# A nanobody against a MaoC family dehydratase

A phenylalanine projecting from a helix marks this site on a MaoC family dehydratase from Actinomycetes. The site also includes a β-strand, a second helix bearing two valines, and nearby loops.

Target sequence: MTPVPEPAGTRHLTLDTALAWAEVVDDRNPLHTDPEFAATTRFQRPIAHGSLLFALICDALQQGGAHHGDLTVRFRAPVPLGSTVALERDGAGVRLRCGDHRPVDVTWSPTPADPPSKEHSP

Starting nanobody: QVQLQESGGGLVQAGGSLRLSCAASGRTSGILQMGWFRQAPGTEREFVAAIIWSSGRTYYADSVKGRFTISIDKAKNTVYLQMNSLKPEDTAVYYCAAVAELNPNEIKLYWGQGTQVTVSS

A model of the two together, with the target as the first chain:
């Protein structure tokens, strides 16, 4: 048994995080990067990029040993910057929690890493 | 949905080169990034290279830096992997992957079927 850390981890999502991510993905939508613009919206704060949350989920899957599979992330509610999200083990997959809410639905269906041997007959 | 079709795999001598292609079709307007992974028998699937669709920024595994180059042709929705100075250790099934936004509330990871690359000594 390896001393693998719990797949659950917390991430504090800051404006600096969002600005760094905006550079990586070339998405500077002010809803994610500009607090004055975000204050005029119903969210009142900048919200995290969906692609950032997707990347955090992918990282959590890899940390838990996931190799290959089908991943779908559905965004049910915004995650404002300043929030802390928890990435928690969910069977072979993960879930993302923000406080008492689950702002995203994660569907992960792993594919076997390597077949044991080749089938020779139909 | 997004469909990925790899091509360009095959048998090559050590020191040789191959160019892999992966054409994306279907609902491709939301592609955020594409990349390549590989898996040899009995091993974990490993990352090879990725490219951010909008910015062209590239990332490589240390084991392939300087030998492999990822590139895109946006007009053809195609990603390429130029593999030079191939080694027997590069032998694997190479999988194309794409991350795509299907709608504002959904991001999905897609995989191709894989293409075999075999490097003989």
């Amino acid at each position: 048994m390896t001393p693998v850390p719990e797949p659950a981890g917390t991430r504090h999502l800051t404006l600096d995080t969002a600005l760094a991510w905006a550079e990586v993905v070339d998405d500077r939508n002010p809803l994610h990067t500009d607090p004055e613009f975000a204050a005029t919206t119903r969210f009142q704060r900048p919200i995290a990029h969906g692609s950032l949350l997707f990347a955090l989920i992918c990282d959590a899957l890899q940390q838990g040993g996931a190799h290959h599979g089908d991943l779908t992330v559905r965004f049910r509610a915004p995650v404002p910057l300043g929030s802390t999200v928890a990435l928690e083990r969910d069977g072979a997959g993960v879930r993302l929690r923000c406080g008492d809410h689950r702002p995203v639905d994660v569907t992960w269906s792993p594919t076997p890493a390597d077949p044991p041997s080749k089938e020779h007959s139909p | 949905q997004v469909q990925l079709q790899e091509s360009g795999g095959g048998l090559v001598q050590a020191g040789g080169s191959l160019r892999l292609s992966c054409a994306a079709s279907g609902r491709t307007s939301g592609i955020l990034q594409m990349g390549w992974f590989r898996q040899a028998p009995g091993t974990e699937r490993e990352f090879v290279a990725a490219i951010i669709w909008s910015s062209g920024r590239t990332y490589y595994a240390d084991s392939v830096k300087g030998r492999f180059t990822i590139s895109i042709d946006k007009a053809k929705n195609t990603v390429y992997l130029q593999m030079n100075s191939l080694k027997p250790e590069d032998t694997a099934v190479y999988y194309c992957a794409a991350v795509a936004e299907l709608n504002p509330n959904e991001i999905k990871l897609y995989w191709g079927q894989g293409t075999q690359v075999t490097v003989s000594s």

All structures and binding outcomes here are computed predictions, not experimental measurements. Numbering runs sequentially along each chain, without an antibody scheme.

At the start, the binder's third complementarity-determining loop (CDR3) pairs with the strand: its N105, I107 and L109 form backbone hydrogen bonds with target F75, V73 and L71, respectively. Binder V99 and I107 rest against the helix phenylalanine, F54. CDR2 meets target V25 and D26, while the framework meets target H67, H68 and G69. Each variant is made from, and compared with, the best design so far, called the baseline.

1. Against the baseline, I52→F, I107→M and K108→L together lose on predicted binding. Originally, I52 grazes target V24 and V25, I107 nestles among G50, S51, F54 and F75, and K108 lies against T72. The variant cannot be placed reliably, and no single swap can be blamed.

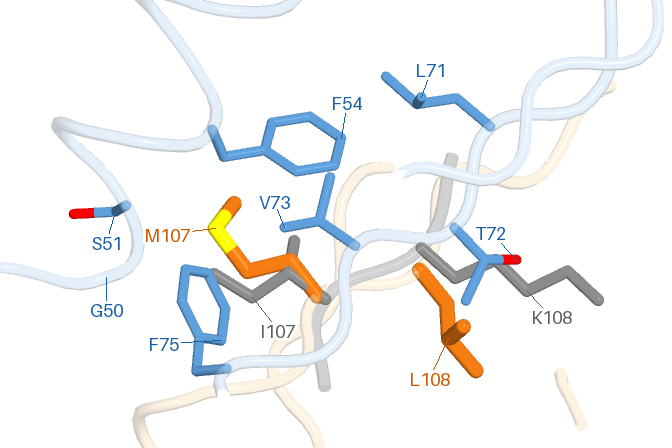
I107→M and K108→L are overlaid on the earlier pose near target F54, T72 and F75, with old side chains gray, new ones orange and target residues blue. Throughout, dashed lines are the polar contacts of just the one model drawn; some don't hold up in repeat predictions, and the text doesn't count them.

2. For L109→T, the prediction is weakened binding. Leucine both pairs with the backbone of target L71 and packs against that residue. The shorter, more polar threonine may give up nonpolar contact, although its position is uncertain.

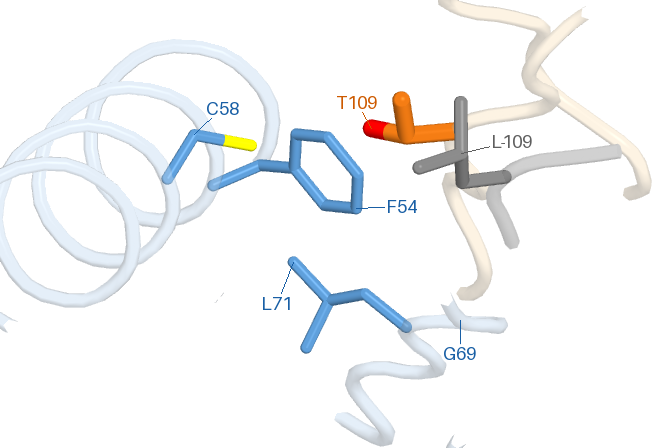
L109→T is shown near target F54, G69 and L71.

3. The I107→Y variant is expected to bind worse. Isoleucine occupies the space between target G50, S51, F54 and F75. No dependable pose emerges, but a rigid ring with a hydroxyl tip may be too large or too polar there.

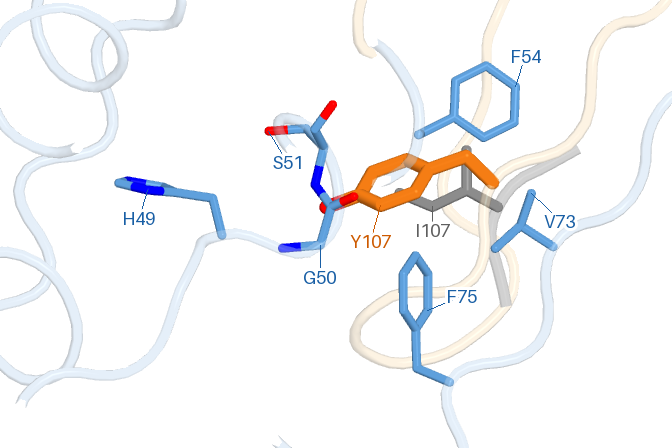
I107→Y is overlaid on the earlier pose among target G50, S51, F54 and F75.

4. Together, L32→M, I52→M and K108→R make the modelled binder less sticky. L32, in CDR1, only brushes target S51, I52 skims V24 and V25, and K108 contacts T72. Each swap keeps its broad chemical class, and without a trustworthy pose the loss goes unexplained.

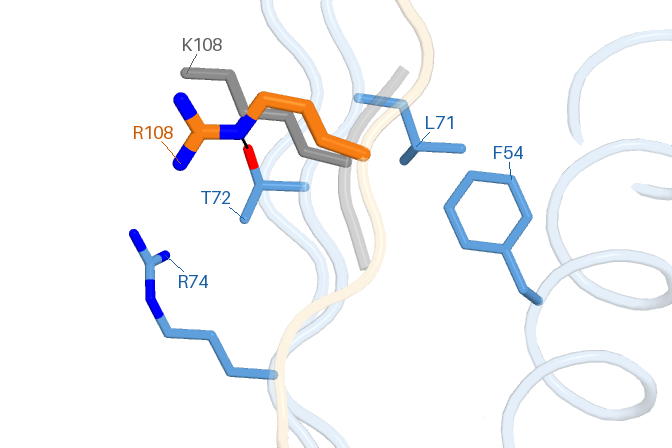
K108→R is shown near target L71, T72 and R74.

5. E106→D is predicted to lose to the baseline. Glutamate lies against target T72 and R74 and forms a salt bridge with the latter. Aspartate keeps the charge but is one carbon shorter, so it may reach these partners less well; its contacts are unresolved.

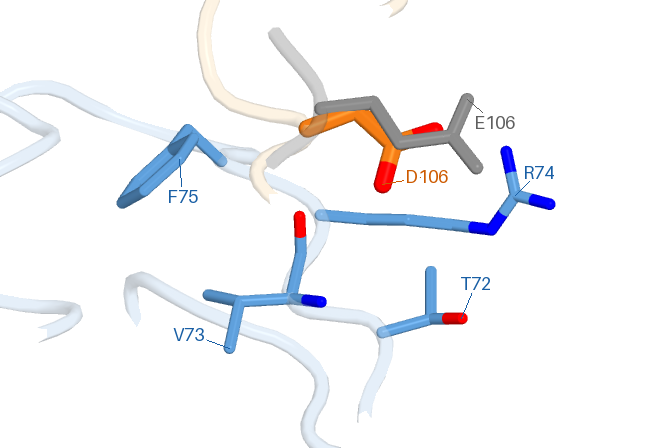
E106→D is overlaid on the earlier pose beside target T72 and R74.

6. With L109→V, computed binding weakens, and the pose is uncertain. Valine is nonpolar, so polarity alone is unlikely to explain the earlier threonine result. Both are short and branch near the backbone, suggesting that this baseline benefits from leucine's reach toward target L71.

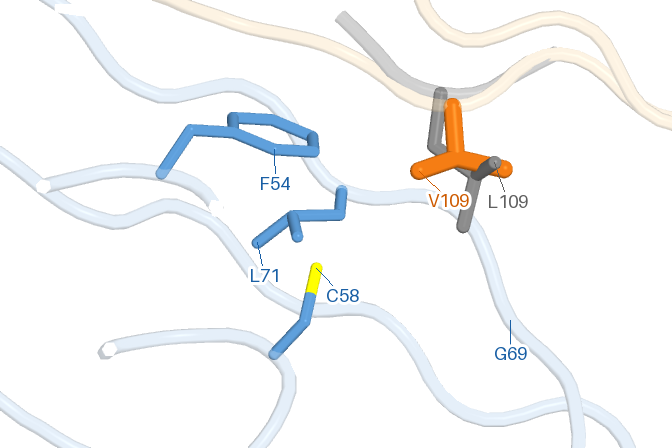
L109→V is overlaid on the earlier pose near target F54, G69 and L71.

7. The S55→H variant probably binds worse, according to the prediction. Serine sits against target D26, where an imidazole ring might crowd CDR2. There is no reliable placement to confirm this.

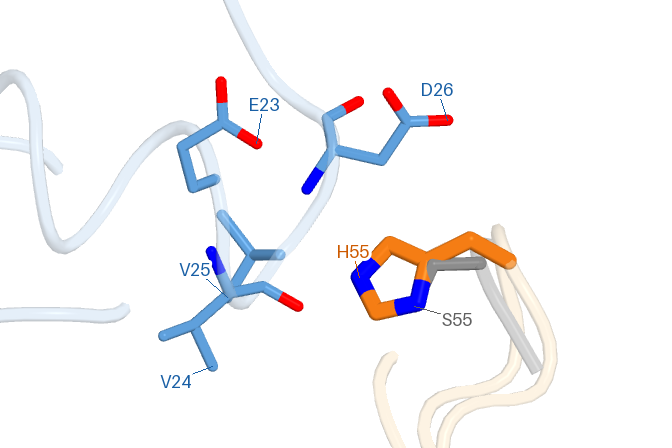
S55→H is overlaid on the earlier pose beside target V24, V25 and D26.

8. V99→Q renders the binder less sticky in the model. Valine offers a compact nonpolar surface to the ring of target F54. Glutamine's contacts are unknown, but a flexible polar amide is plausibly a poorer partner.

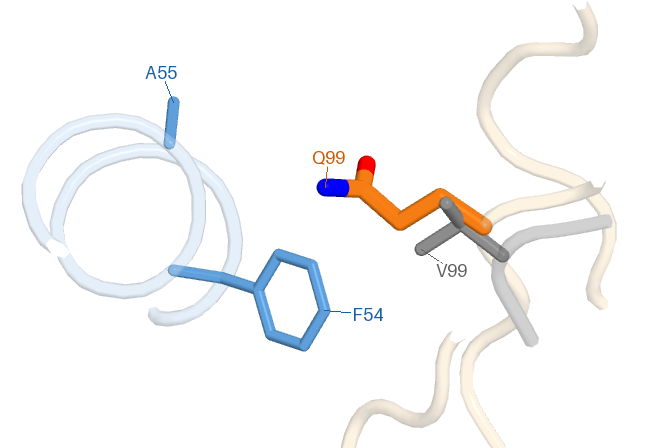
V99→Q is shown beside target F54 and A55.

9. Against the baseline, still the starting design, E106→I wins on predicted binding. Isoleucine gives up the salt bridge and the contact with target T72 but stays against R74, perhaps along its hydrocarbon stem. Elsewhere, binder S55 gains a hydrogen bond to the backbone of target V24, and binder R57 settles against that valine. An exposed salt bridge often contributes little, and the gain may partly reflect a reseating of the binder. I106 is carried forward.

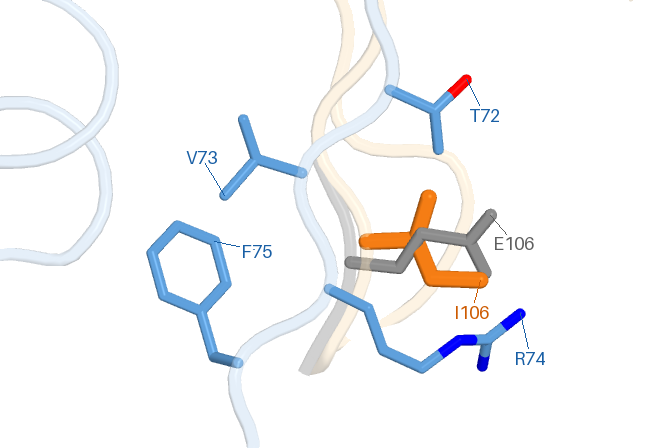
E106→I is shown beside target T72 and R74.

10. For N105→T, predicted binding is about unchanged. Both residues make the same main-chain hydrogen bond with target F75, which suggests that the side chain matters little in this exchange. The baseline keeps N105.

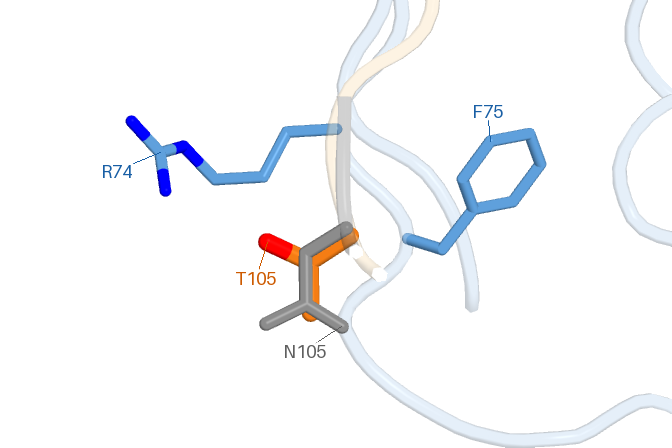
N105→T is shown beside target R74 and F75.

11. The S54→R variant is expected to bind better. Serine hydrogen-bonds to the backbone of target V25, whereas arginine bonds to the backbone of D26 and also lies against that residue. The added contact may explain the gain. A positive charge should also suit this acidic loop, though no salt bridge appears. R54 joins the baseline.

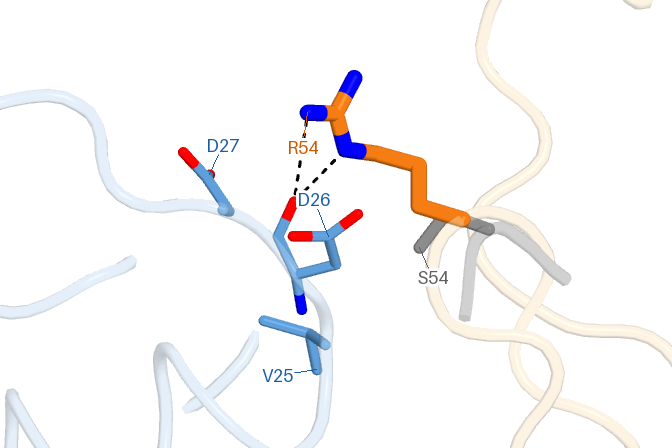
S54→R is shown near target V25, D26 and D27.

12. I107→M leaves the modelled binder about as sticky as before. Methionine loses contact with target G50 but keeps S51, F54, F75 and the backbone bond to V73. A flexible nonpolar chain apparently fits about as well as isoleucine, which stays in the baseline.

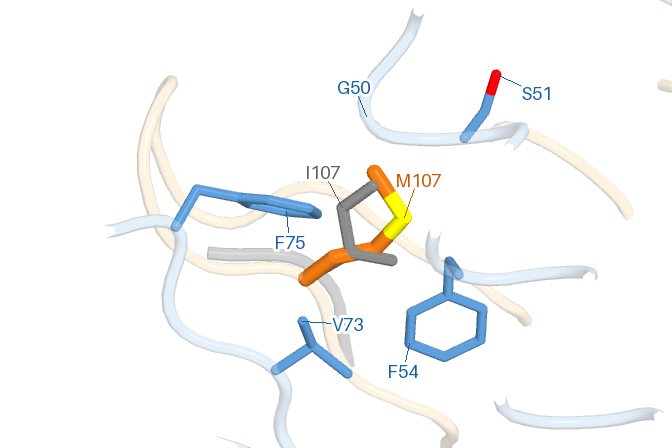
I107→M is shown among target G50, S51, F54 and F75.

13. I106→F loses heavily to the baseline on predicted binding. Phenylalanine retains the contact with target R74 and adds one with T72, so the contacts do not explain the loss. Isoleucine's compact, branched shape may simply suit this strand position better.

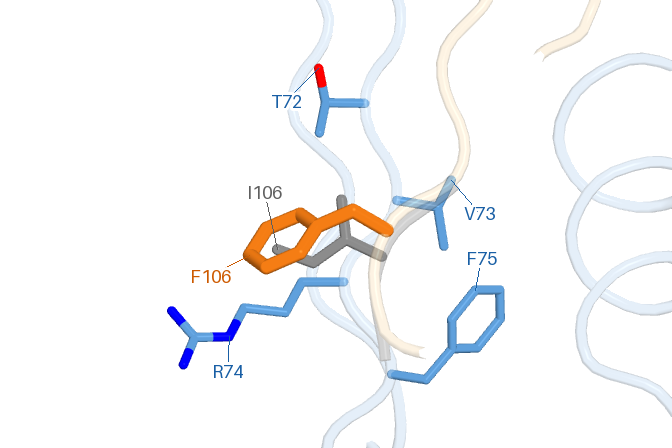
I106→F is shown beside target T72 and R74.

14. With S55→E, R57→V and Y59→I, computed binding weakens sharply. All three original residues meet target V24: S55 bonds to its backbone, R57 presses against it and Y59 grazes it. The variant has no credible pose. Adding negative charge and removing positive charge near target E23 and D26 may be unfavorable, but the effects cannot be separated.

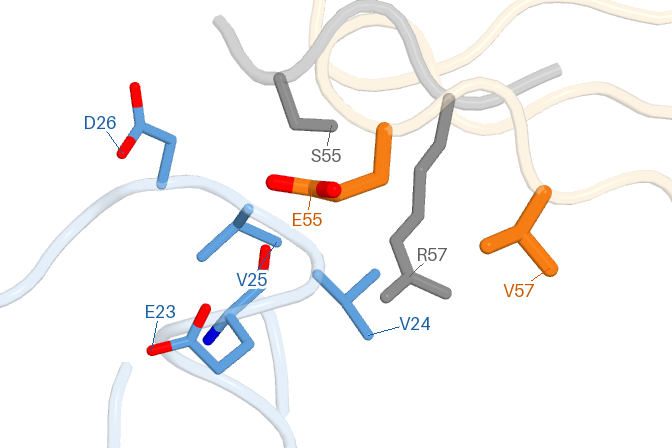
S55→E and R57→V are shown near target E23, V24, V25 and D26.

15. The variant combining R54→P, I107→M and L109→G is predicted to bind far worse, and it cannot be positioned with confidence. Proline cannot donate a hydrogen bond to target D26, and glycine has no side chain to lay against L71. Since methionine alone is roughly neutral on this baseline, suspicion falls on the other two swaps or on the combination.

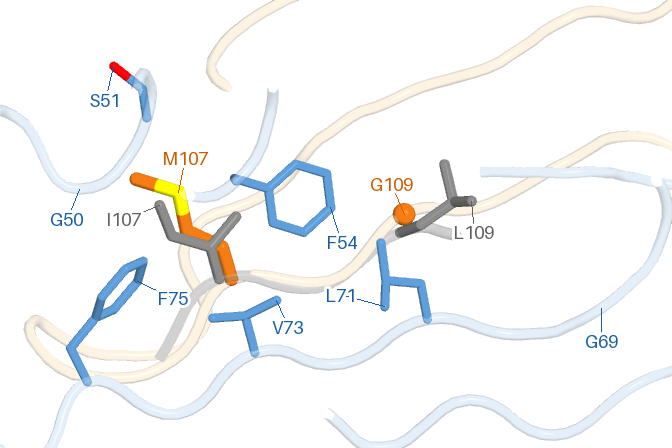
I107→M and L109→G are shown near target F54, L71, V73 and F75.

16. R54→G makes the binder less sticky in the prediction. Arginine's hydrogen bond and packing at target D26 dwindle to a glancing contact. This supports the inference that a side chain able to reach the loop is useful.

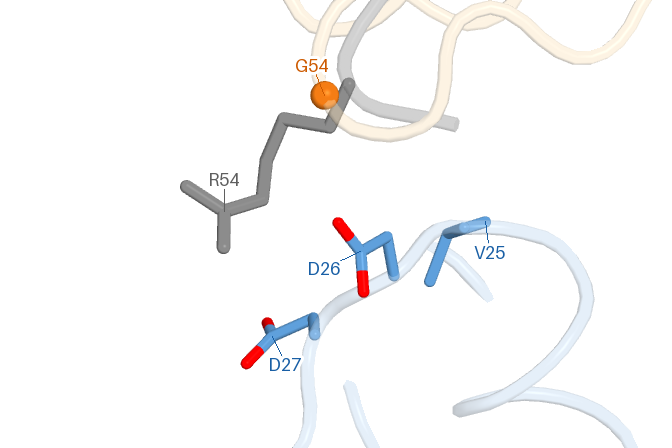
R54→G is shown near target V25, D26 and D27.

17. Against the baseline, L32→F, I107→M and L109→T win by a wide margin on predicted binding. Where L32 only brushes target S51, phenylalanine lies against both V25 and S51, bridging two helices. Methionine again keeps isoleucine's contacts except G50. Threonine trades packing on target L71 for hydrogen bonds to the backbone of G69 and L71, with the strand pairing intact. Binder S55 also gains contact with target V25. The aromatic bridge is an attractive explanation, but L32→F is never tested alone. Threonine by itself loses in the starting design, so any benefit from it probably depends on context. All three swaps are carried forward.

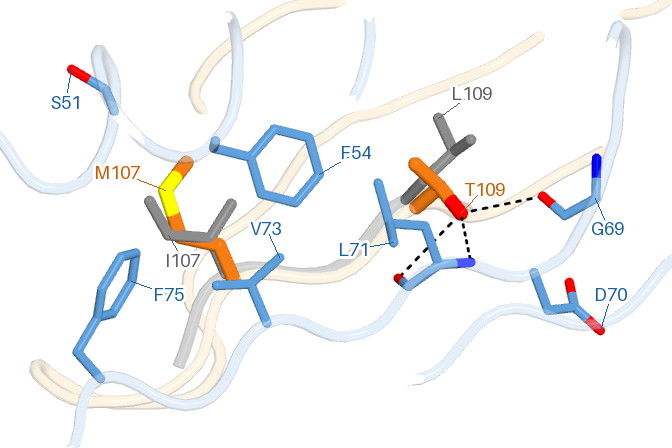
I107→M and L109→T are shown near target S51, F54, G69, L71 and F75.

18. For P104→A, N105→L and K108→N, the prediction is greatly weakened binding. Position 104 still skims target F75, position 105 keeps its backbone bond, and N108 adds a hydrogen bond to the existing contact with T72. Farther away, binder W111 loses its packing against target H68. Removing proline's rigidity could shift the loop, but neither the contacts nor the grouped swaps establish a cause.

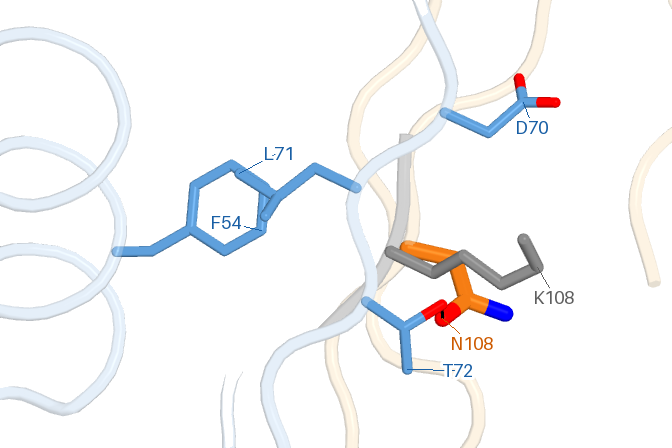
K108→N is shown near target D70, L71 and T72.

The best design overall is variant 17, which carries L32→F, S54→R, E106→I, I107→M and L109→T. It is predicted to bind far better than the start, with a confidently modelled interface.

Final nanobody: QVQLQESGGGLVQAGGSLRLSCAASGRTSGIFQMGWFRQAPGTEREFVAAIIWRSGRTYYADSVKGRFTISIDKAKNTVYLQMNSLKPEDTAVYYCAAVAELNPNIMKTYWGQGTQVTVSS

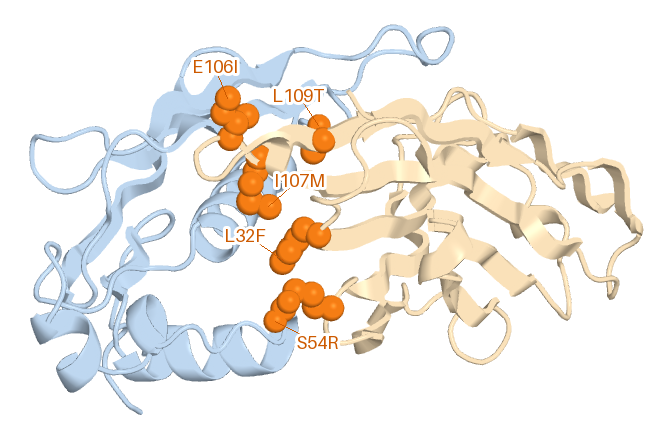
The final complex shows the target in pale blue and the binder in pale orange, with side chains that differ from the start as orange spheres.

The predictions favor a binder whose CDR3 backbone pairs with the target strand at positions 105, 107 and 109. Around target F54, they favor nonpolar side chains: valine at binder position 99 and isoleucine or methionine at 107. At 106, isoleucine is preferred to either acid, even beside target R74. Position 109 favors leucine in the starting context, while threonine succeeds in the later design alongside M107 and a phenylalanine at 32 that spans target V25 and S51.

In CDR2, the favored arrangement has arginine at 54 reaching target D26, a small serine at 55, and R57, which in the final model rests on target V24 and forms a salt bridge with E23. Binder E44, R45 and W111 hold the target loop from H67 to G69, though no alternatives are tested. The predictions argue against phenylalanine or aspartate at 106, tyrosine at 107, glutamine at 99, histidine at 55, glycine at 54, and shortening the side chain at 109 on its own.